The target was a DUF6888 domain-containing protein from Cyanophyceae.

Target sequence: MRLKSVSVVKIKTGMPTTEQLQSLYRVSYQLTYTMLQPIHLICIDNRTKNLYILAGYEEELEFQIKPNGEVI

Starting minibinder sequence: NENTKKDVKLFIMKYIIVGALKLMRKKGMSPKEAFKEMVKRAIAAAKEKYPEQEGIDEIAEKAIKAAKEWFERKGIKVN

The predicted pose of the binder on its target:
Amino acid sequence: MRLKSVSVVKIKTGMPTTEQLQSLYRVSYQLTYTMLQPIHLICIDNRTKNLYILAGYEEELEFQIKPNGEVI
Amino acid sequence: NENTKKDVKLFIMKYIIVGALKLMRKKGMSPKEAFKEMVKRAIAAAKEKYPEQEGIDEIAEKAIKAAKEWFERKGIKVN
């Protein structure tokens, strides 16, 4: 095992999953470059481990990204 | 390709949400009408941006559902 293939494992230190990071890039790119919206805040909710994104000129665009990468 | 399908879904979802909020604020459209109009525009925009992607209409169904749920969590009825 080990060095030739690595499984993504649950991390208790609050590190985002690979899927979360991929979704974060896509959401951030679309909000800023494609739709010209400002992003004000990105953080982790330590209880749910969701990524939280606050965006929009009136802070009206609130999105979350679950550990599996699902954007809500 | 799965990465492209995820990109198309998120594009449609965000296009609907951002656009519908603009129509509601700037043109005073009802949430229902703004959402309906932006569904049409988002699908057209997705087909233009991803012309080689098959099954955009099926991807759009998932994106529309996600956008409806987003508004629902904010207490905004779009149906």

All structures were modelled, and each edit's effect on binding was computed rather than measured.

The first design, R25F+R73H, changed binder Arg25, which lay against target Glu58 and Glu60, and binder Arg73, which rested on target Ile72. It scored below the starting design and could not be placed reliably on the target. Replacing a cation beside two acidic residues with phenylalanine may have been unfavorable, but the two edits were not separated here. The starting sequence remained the working design.

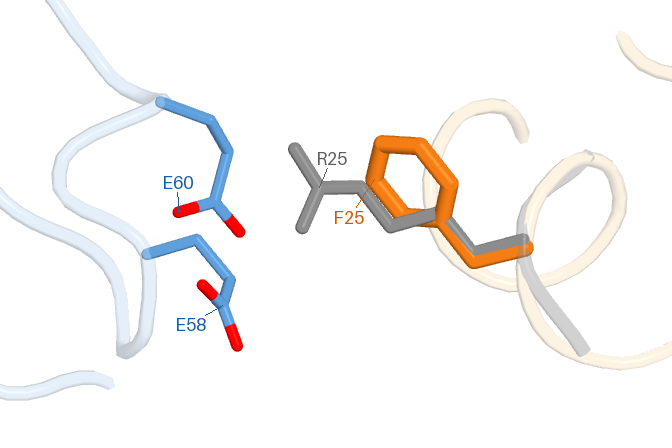
R25F near target Glu58 and Glu60, overlaid on the earlier pose, with the old side chain gray, the new one orange and target residues blue. Only one of the repeated predictions is pictured each time, with dashes for its possible hydrogen bonds; the description keeps to bonds found in a majority of the models.

I17V+K74R altered binder Ile17, which contacted target Phe63, and binder Lys74, which formed a salt bridge with target Glu62. The pair underperformed in silico, with an uncertain binding mode, and was dropped. Valine offers one carbon less to the aromatic ring, while arginine keeps the charge but changes its geometry; either could have mattered.

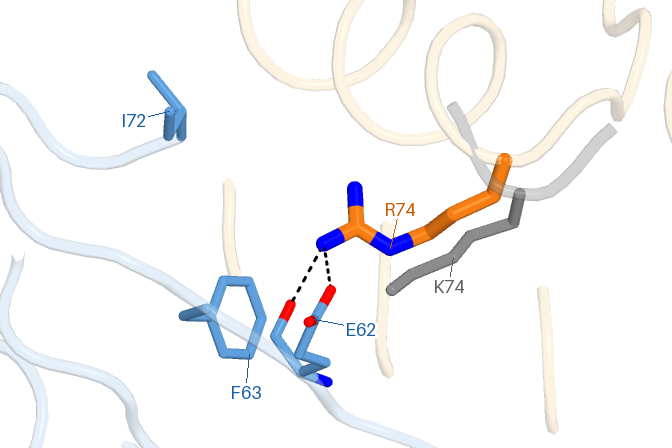
K74R with target Glu62, Phe63 and Ile72.

L10N+L21F replaced two leucines in the binder's first helix. Leu10 sat against target Arg26 and Val71, and Leu21 only grazed target Glu60 and Leu61. The edits were predicted to impair binding and were not kept. No dependable complex emerged. A polar asparagine plausibly suited the surface of Val71 poorly, although the added bulk at position 21 may also have contributed.

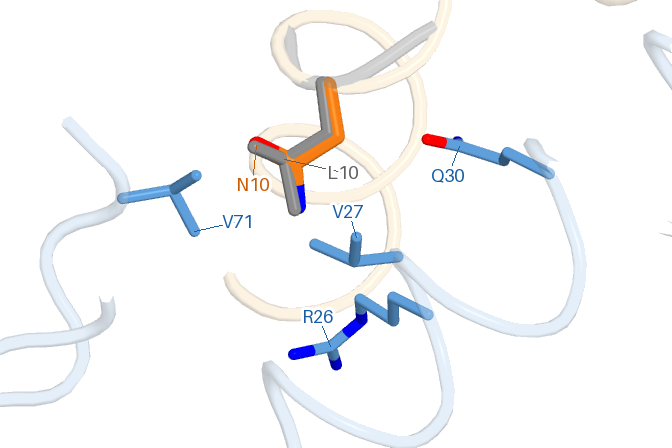
L10N overlaid on the earlier pose, near target Arg26, Val27, Gln30 and Val71.

A63G removed a methyl group from the binder's third helix, at a position with no persistent target contact. It scored above the working design and replaced it. Gly63 also stayed clear of the target, but binder Met13 now reached target Ile72 and binder Leu21 settled against target Glu60. Binder Lys6 also came close to the like charge of target Arg26. A small shift in helix packing is conceivable, though the contacts did not establish a cause.

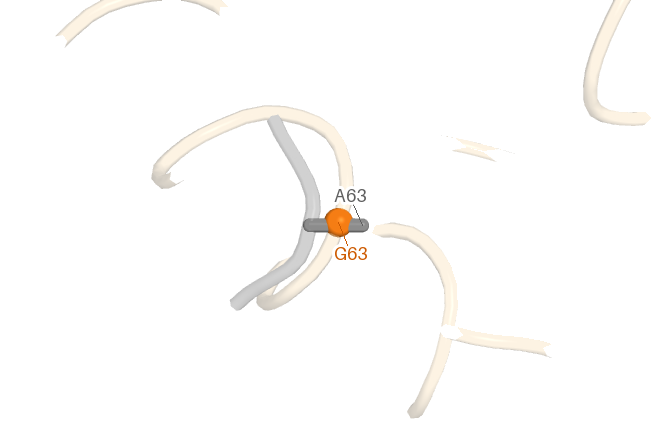
A63G, with no target residue near enough to be drawn.

R73H was next made alone, changing the binder arginine that rested on target Ile72. It scored far below the working design, gave no reliable placement and was discarded. Histidine is shorter and mostly uncharged, so the loss probably reflected a need for arginine's reach, its charge or both. This edit may therefore have accounted for the first design's decline as well.

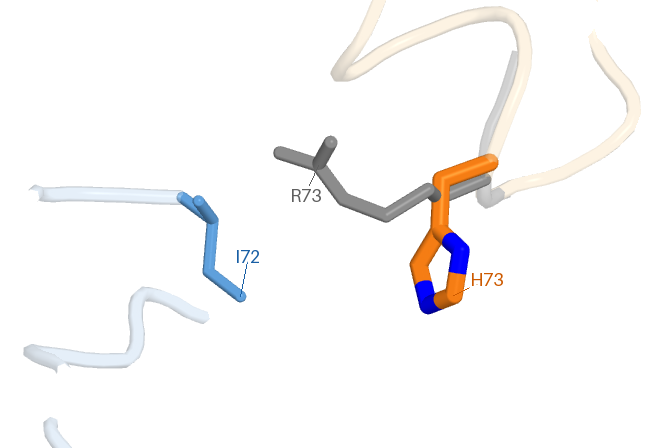
R73H overlaid on the earlier pose, beside target Ile72.

In D7E+Y15N, both edits fell in the first helix. Binder Asp7 had formed a salt bridge with target Arg26 and a backbone hydrogen bond to target Gln30, while binder Tyr15 had leaned on target Met35. Predicted binding was severely impaired, the complex was poorly defined, and neither edit was retained. A longer acid may have disturbed the polar contacts, or asparagine may have left the methionine without a ring to pack against.

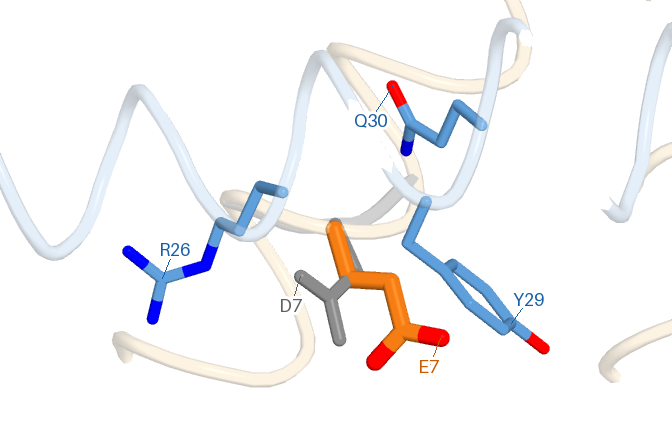
D7E overlaid on the earlier pose, near target Arg26, Tyr29 and Gln30.

N3E+R25K addressed opposite ends of that helix. Binder Asn3 had hydrogen-bonded to target Arg26, and binder Arg25 had touched target Glu58 while pairing with target Glu60. The combination outperformed the working design in silico and was carried forward. Glu3 formed a salt bridge with Arg26, and Lys25 both contacted and paired with Glu58, although binder Leu21 lost its contact with Glu60. Complementary charges at both ends offered a plausible explanation, but neither edit could be credited alone.

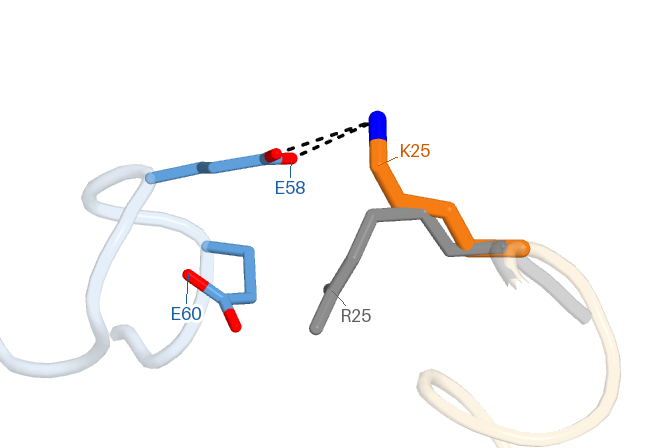
R25K with target Glu58 and Glu60.

K25V+K49L exchanged two binder lysines for hydrophobic residues. Lys25 had been paired with target Glu58, and Lys49, in the second helix, had only brushed target Thr34. The design fell far below the working design and was set aside, with no trustworthy model of the complex. Losing the salt bridge was a likely factor, and valine also favors helices less than lysine does. The share due to K49L was unknown.

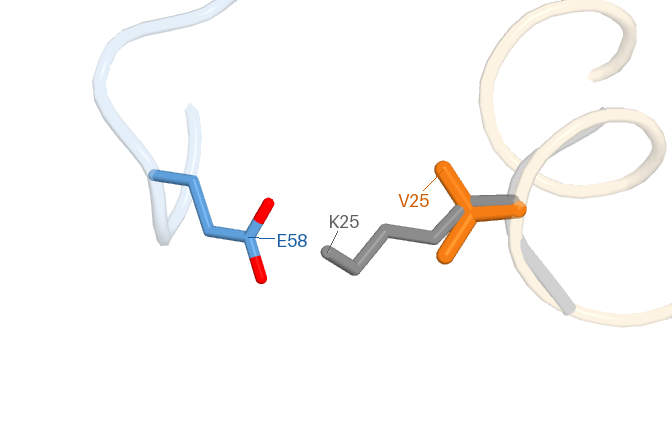
K25V overlaid on the earlier pose, beside target Glu58.

M13Y+Y50T changed binder Met13, which contacted target Phe63, Val71 and Ile72, and binder Tyr50, a loop residue in marginal contact with target Gln30. It underperformed by a wide margin in silico and was not adopted. Its position on the target was uncertain. A rigid tyrosine may have fitted the hydrophobic patch less readily than flexible methionine, though removing the ring at position 50 could also have been costly.

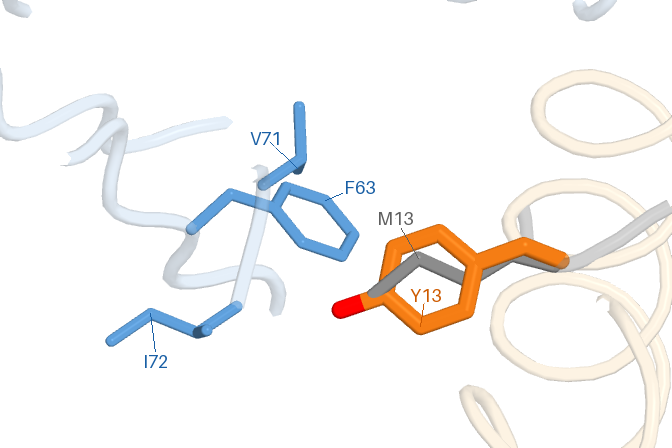
M13Y with target Phe63, Val71 and Ile72.

The single edit K25N put a short, neutral amide in place of the binder lysine paired with target Glu58. It was predicted to impair binding greatly, and Lys25 was kept. The model settled on no convincing arrangement. Together with the phenylalanine and valine designs, this suggested that polarity alone was insufficient and that the acidic loop favored a long, positive side chain.

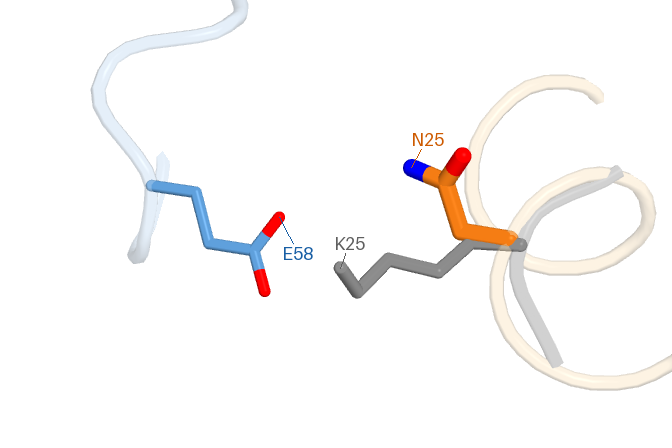
K25N with target Glu58.

K6E+Y15N reversed the charge of binder Lys6, which lay against the similarly charged target Arg26, and again replaced binder Tyr15 over target Met35. This design scored far below the working design, lacked a well-defined pose and was dropped. Any benefit of the charge reversal was not apparent. Y15N was common to two large losses, which implicated the tyrosine, but it was never tested alone.

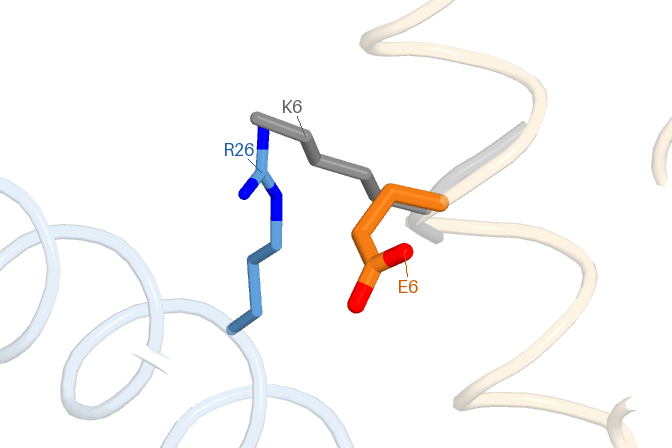
K6E with target Arg26.

L10F+M13Q edited neighbors on one face of the first helix: binder Leu10, against target Arg26 and Val71, and binder Met13, against target Phe63, Val71 and Ile72. A large drop in binding was predicted, so the working design stood. No contacts could be assigned with confidence. Phenylalanine may have crowded the site, and glutamine would have brought a polar group to a nonpolar patch.

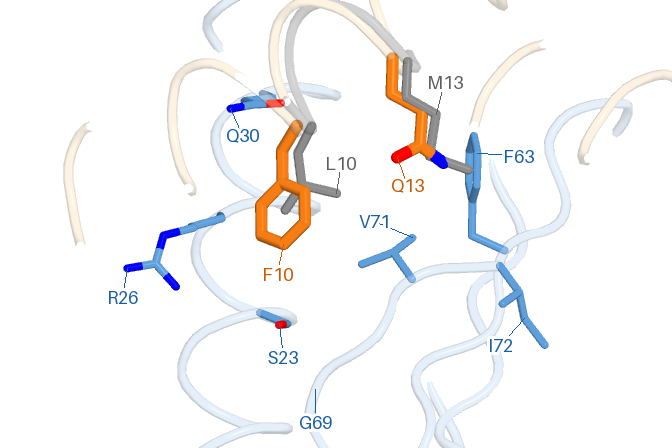
L10F and M13Q among target residues including Arg26, Gln30, Phe63, Val71 and Ile72.

K14L+V18K moved a positive charge one turn along the helix. Binder Lys14 had lain among target Val27, Leu31, Met35 and Phe63, and binder Val18 had touched target Gln37 and Leu61. The pair was predicted to improve binding greatly and became the working design. Leu14 contacted target Gln30, Leu31, Met35 and Phe63, while Lys18 lay along Met35 and Gln37. Binder Leu10, Phe11 and Leu21 gained contacts with target Val27, Gln30 and Glu60, respectively, and binder Met13 left Phe63. Moving the charge from a hydrophobic center to a more polar rim probably eased burial, although the edits were only assessed together.

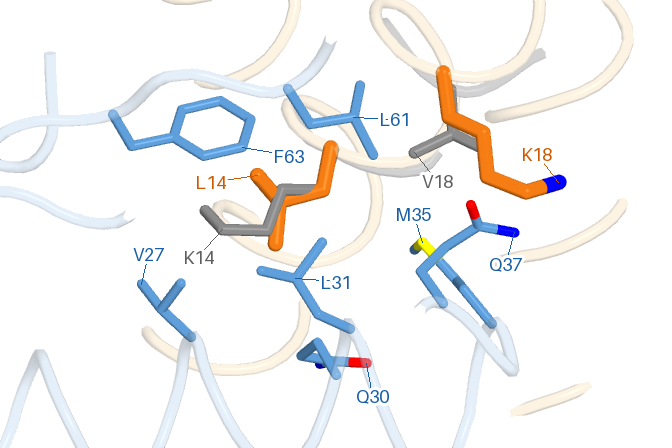
K14L and V18K with target Val27, Gln30, Leu31, Met35, Gln37, Leu61 and Phe63.

L10F+L14R replaced binder Leu10, now against target Arg26, Val27, Gln30 and Val71, and binder Leu14, against target Gln30, Leu31, Met35 and Phe63. It strongly underperformed in silico, yielded no credible placement and was discarded. Returning a charge to the hydrophobic center was a plausible cause, but L10F had also appeared in an earlier large loss.

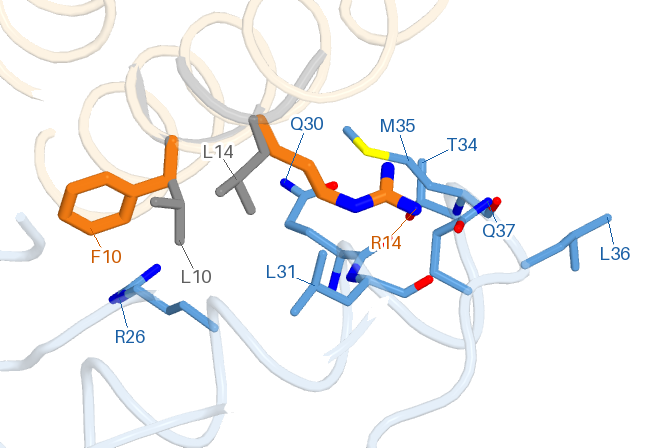
L14R and L10F overlaid on the earlier pose, near target residues including Arg26, Gln30, Leu31 and Met35.

E3R+L21V changed binder Glu3, which made a salt bridge and a backbone hydrogen bond with target Arg26, and binder Leu21, which touched target Glu60. It scored about level with the working design, which was retained. Arg3 kept the hydrogen bond despite the nearby like charge, and Val21 still reached Glu60. Binder Lys26 gained a salt bridge with target Glu58, while binder Lys6 and Lys25 lost packing against target Arg26 and Glu58, respectively. The salt bridge at position 3 thus appeared dispensable, perhaps because the new one compensated.

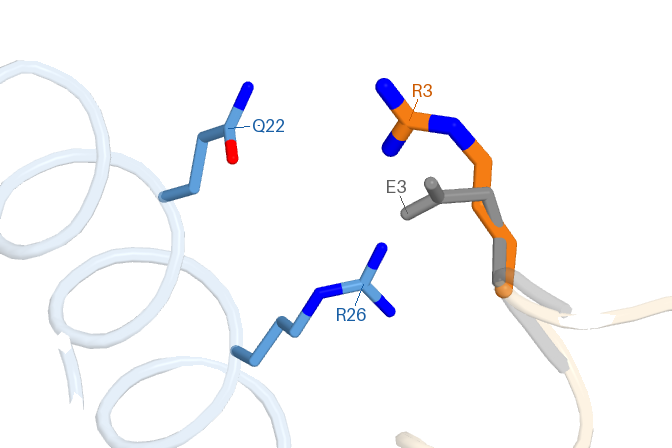
E3R with target Gln22 and Arg26.

F11Q+K18M altered binder Phe11, which spanned target Gln30, Thr34 and Met35, and binder Lys18, which lay along target Met35 and Gln37. The design scored below the working design and was not kept. Met18 preserved both contacts and added target Leu61, but Gln11 touched only Gln30. Binder Leu14 and Tyr15 lost contact with target Leu31 and Met35, respectively, and binder Glu3 lost its backbone hydrogen bond. Removal of the aromatic ring probably loosened the packing, though K18M could not be excluded as a cause.

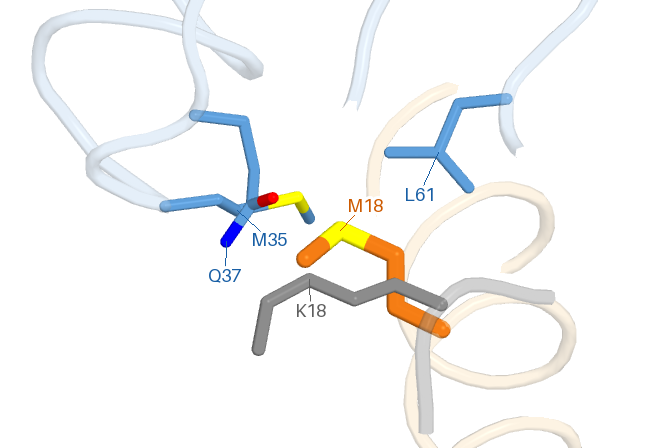
K18M with target Met35, Gln37 and Leu61.

The best design overall carried N3E+K14L+V18K+R25K+A63G. It scored far above the starting design, and its interface was predicted with confidence.

Final sequence: NEETKKDVKLFIMLYIIKGALKLMKKKGMSPKEAFKEMVKRAIAAAKEKYPEQEGIDEIAEKGIKAAKEWFERKGIKVN

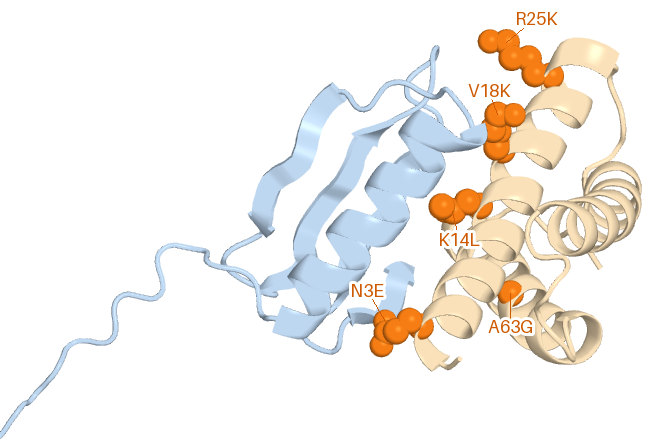
The final complex, with the target pale blue, the binder pale orange and side chains differing from the start shown as orange spheres.

Overall, the predictions favored a binder helix presenting nonpolar side chains to target Val27, Leu31, Met35, Phe63, Val71 and Ile72. On the binder, this meant leucine at 10 and 14, methionine at 13, isoleucine at 17 and aromatic rings at 11 and 15, with Lys18 at the rim. Most of these preferences rested on paired edits. Around that center, the favored design set Asp7 against target Arg26, Lys74 against target Glu62, and Trp70 against target Phe63 and the backbone of Glu62. Single edits gave the clearest support for a long cation at binder position 25 near target Glu58, for Arg73 over target Ile72, and for Gly63 away from the interface. Binder positions 3 and 21 appeared more tolerant. The predictions argued against neutralizing position 25 or placing histidine at 73 and, less directly, against charged or polar residues in the hydrophobic center, bulky rings at 10 or 13, and loss of the rings at 11 and 15.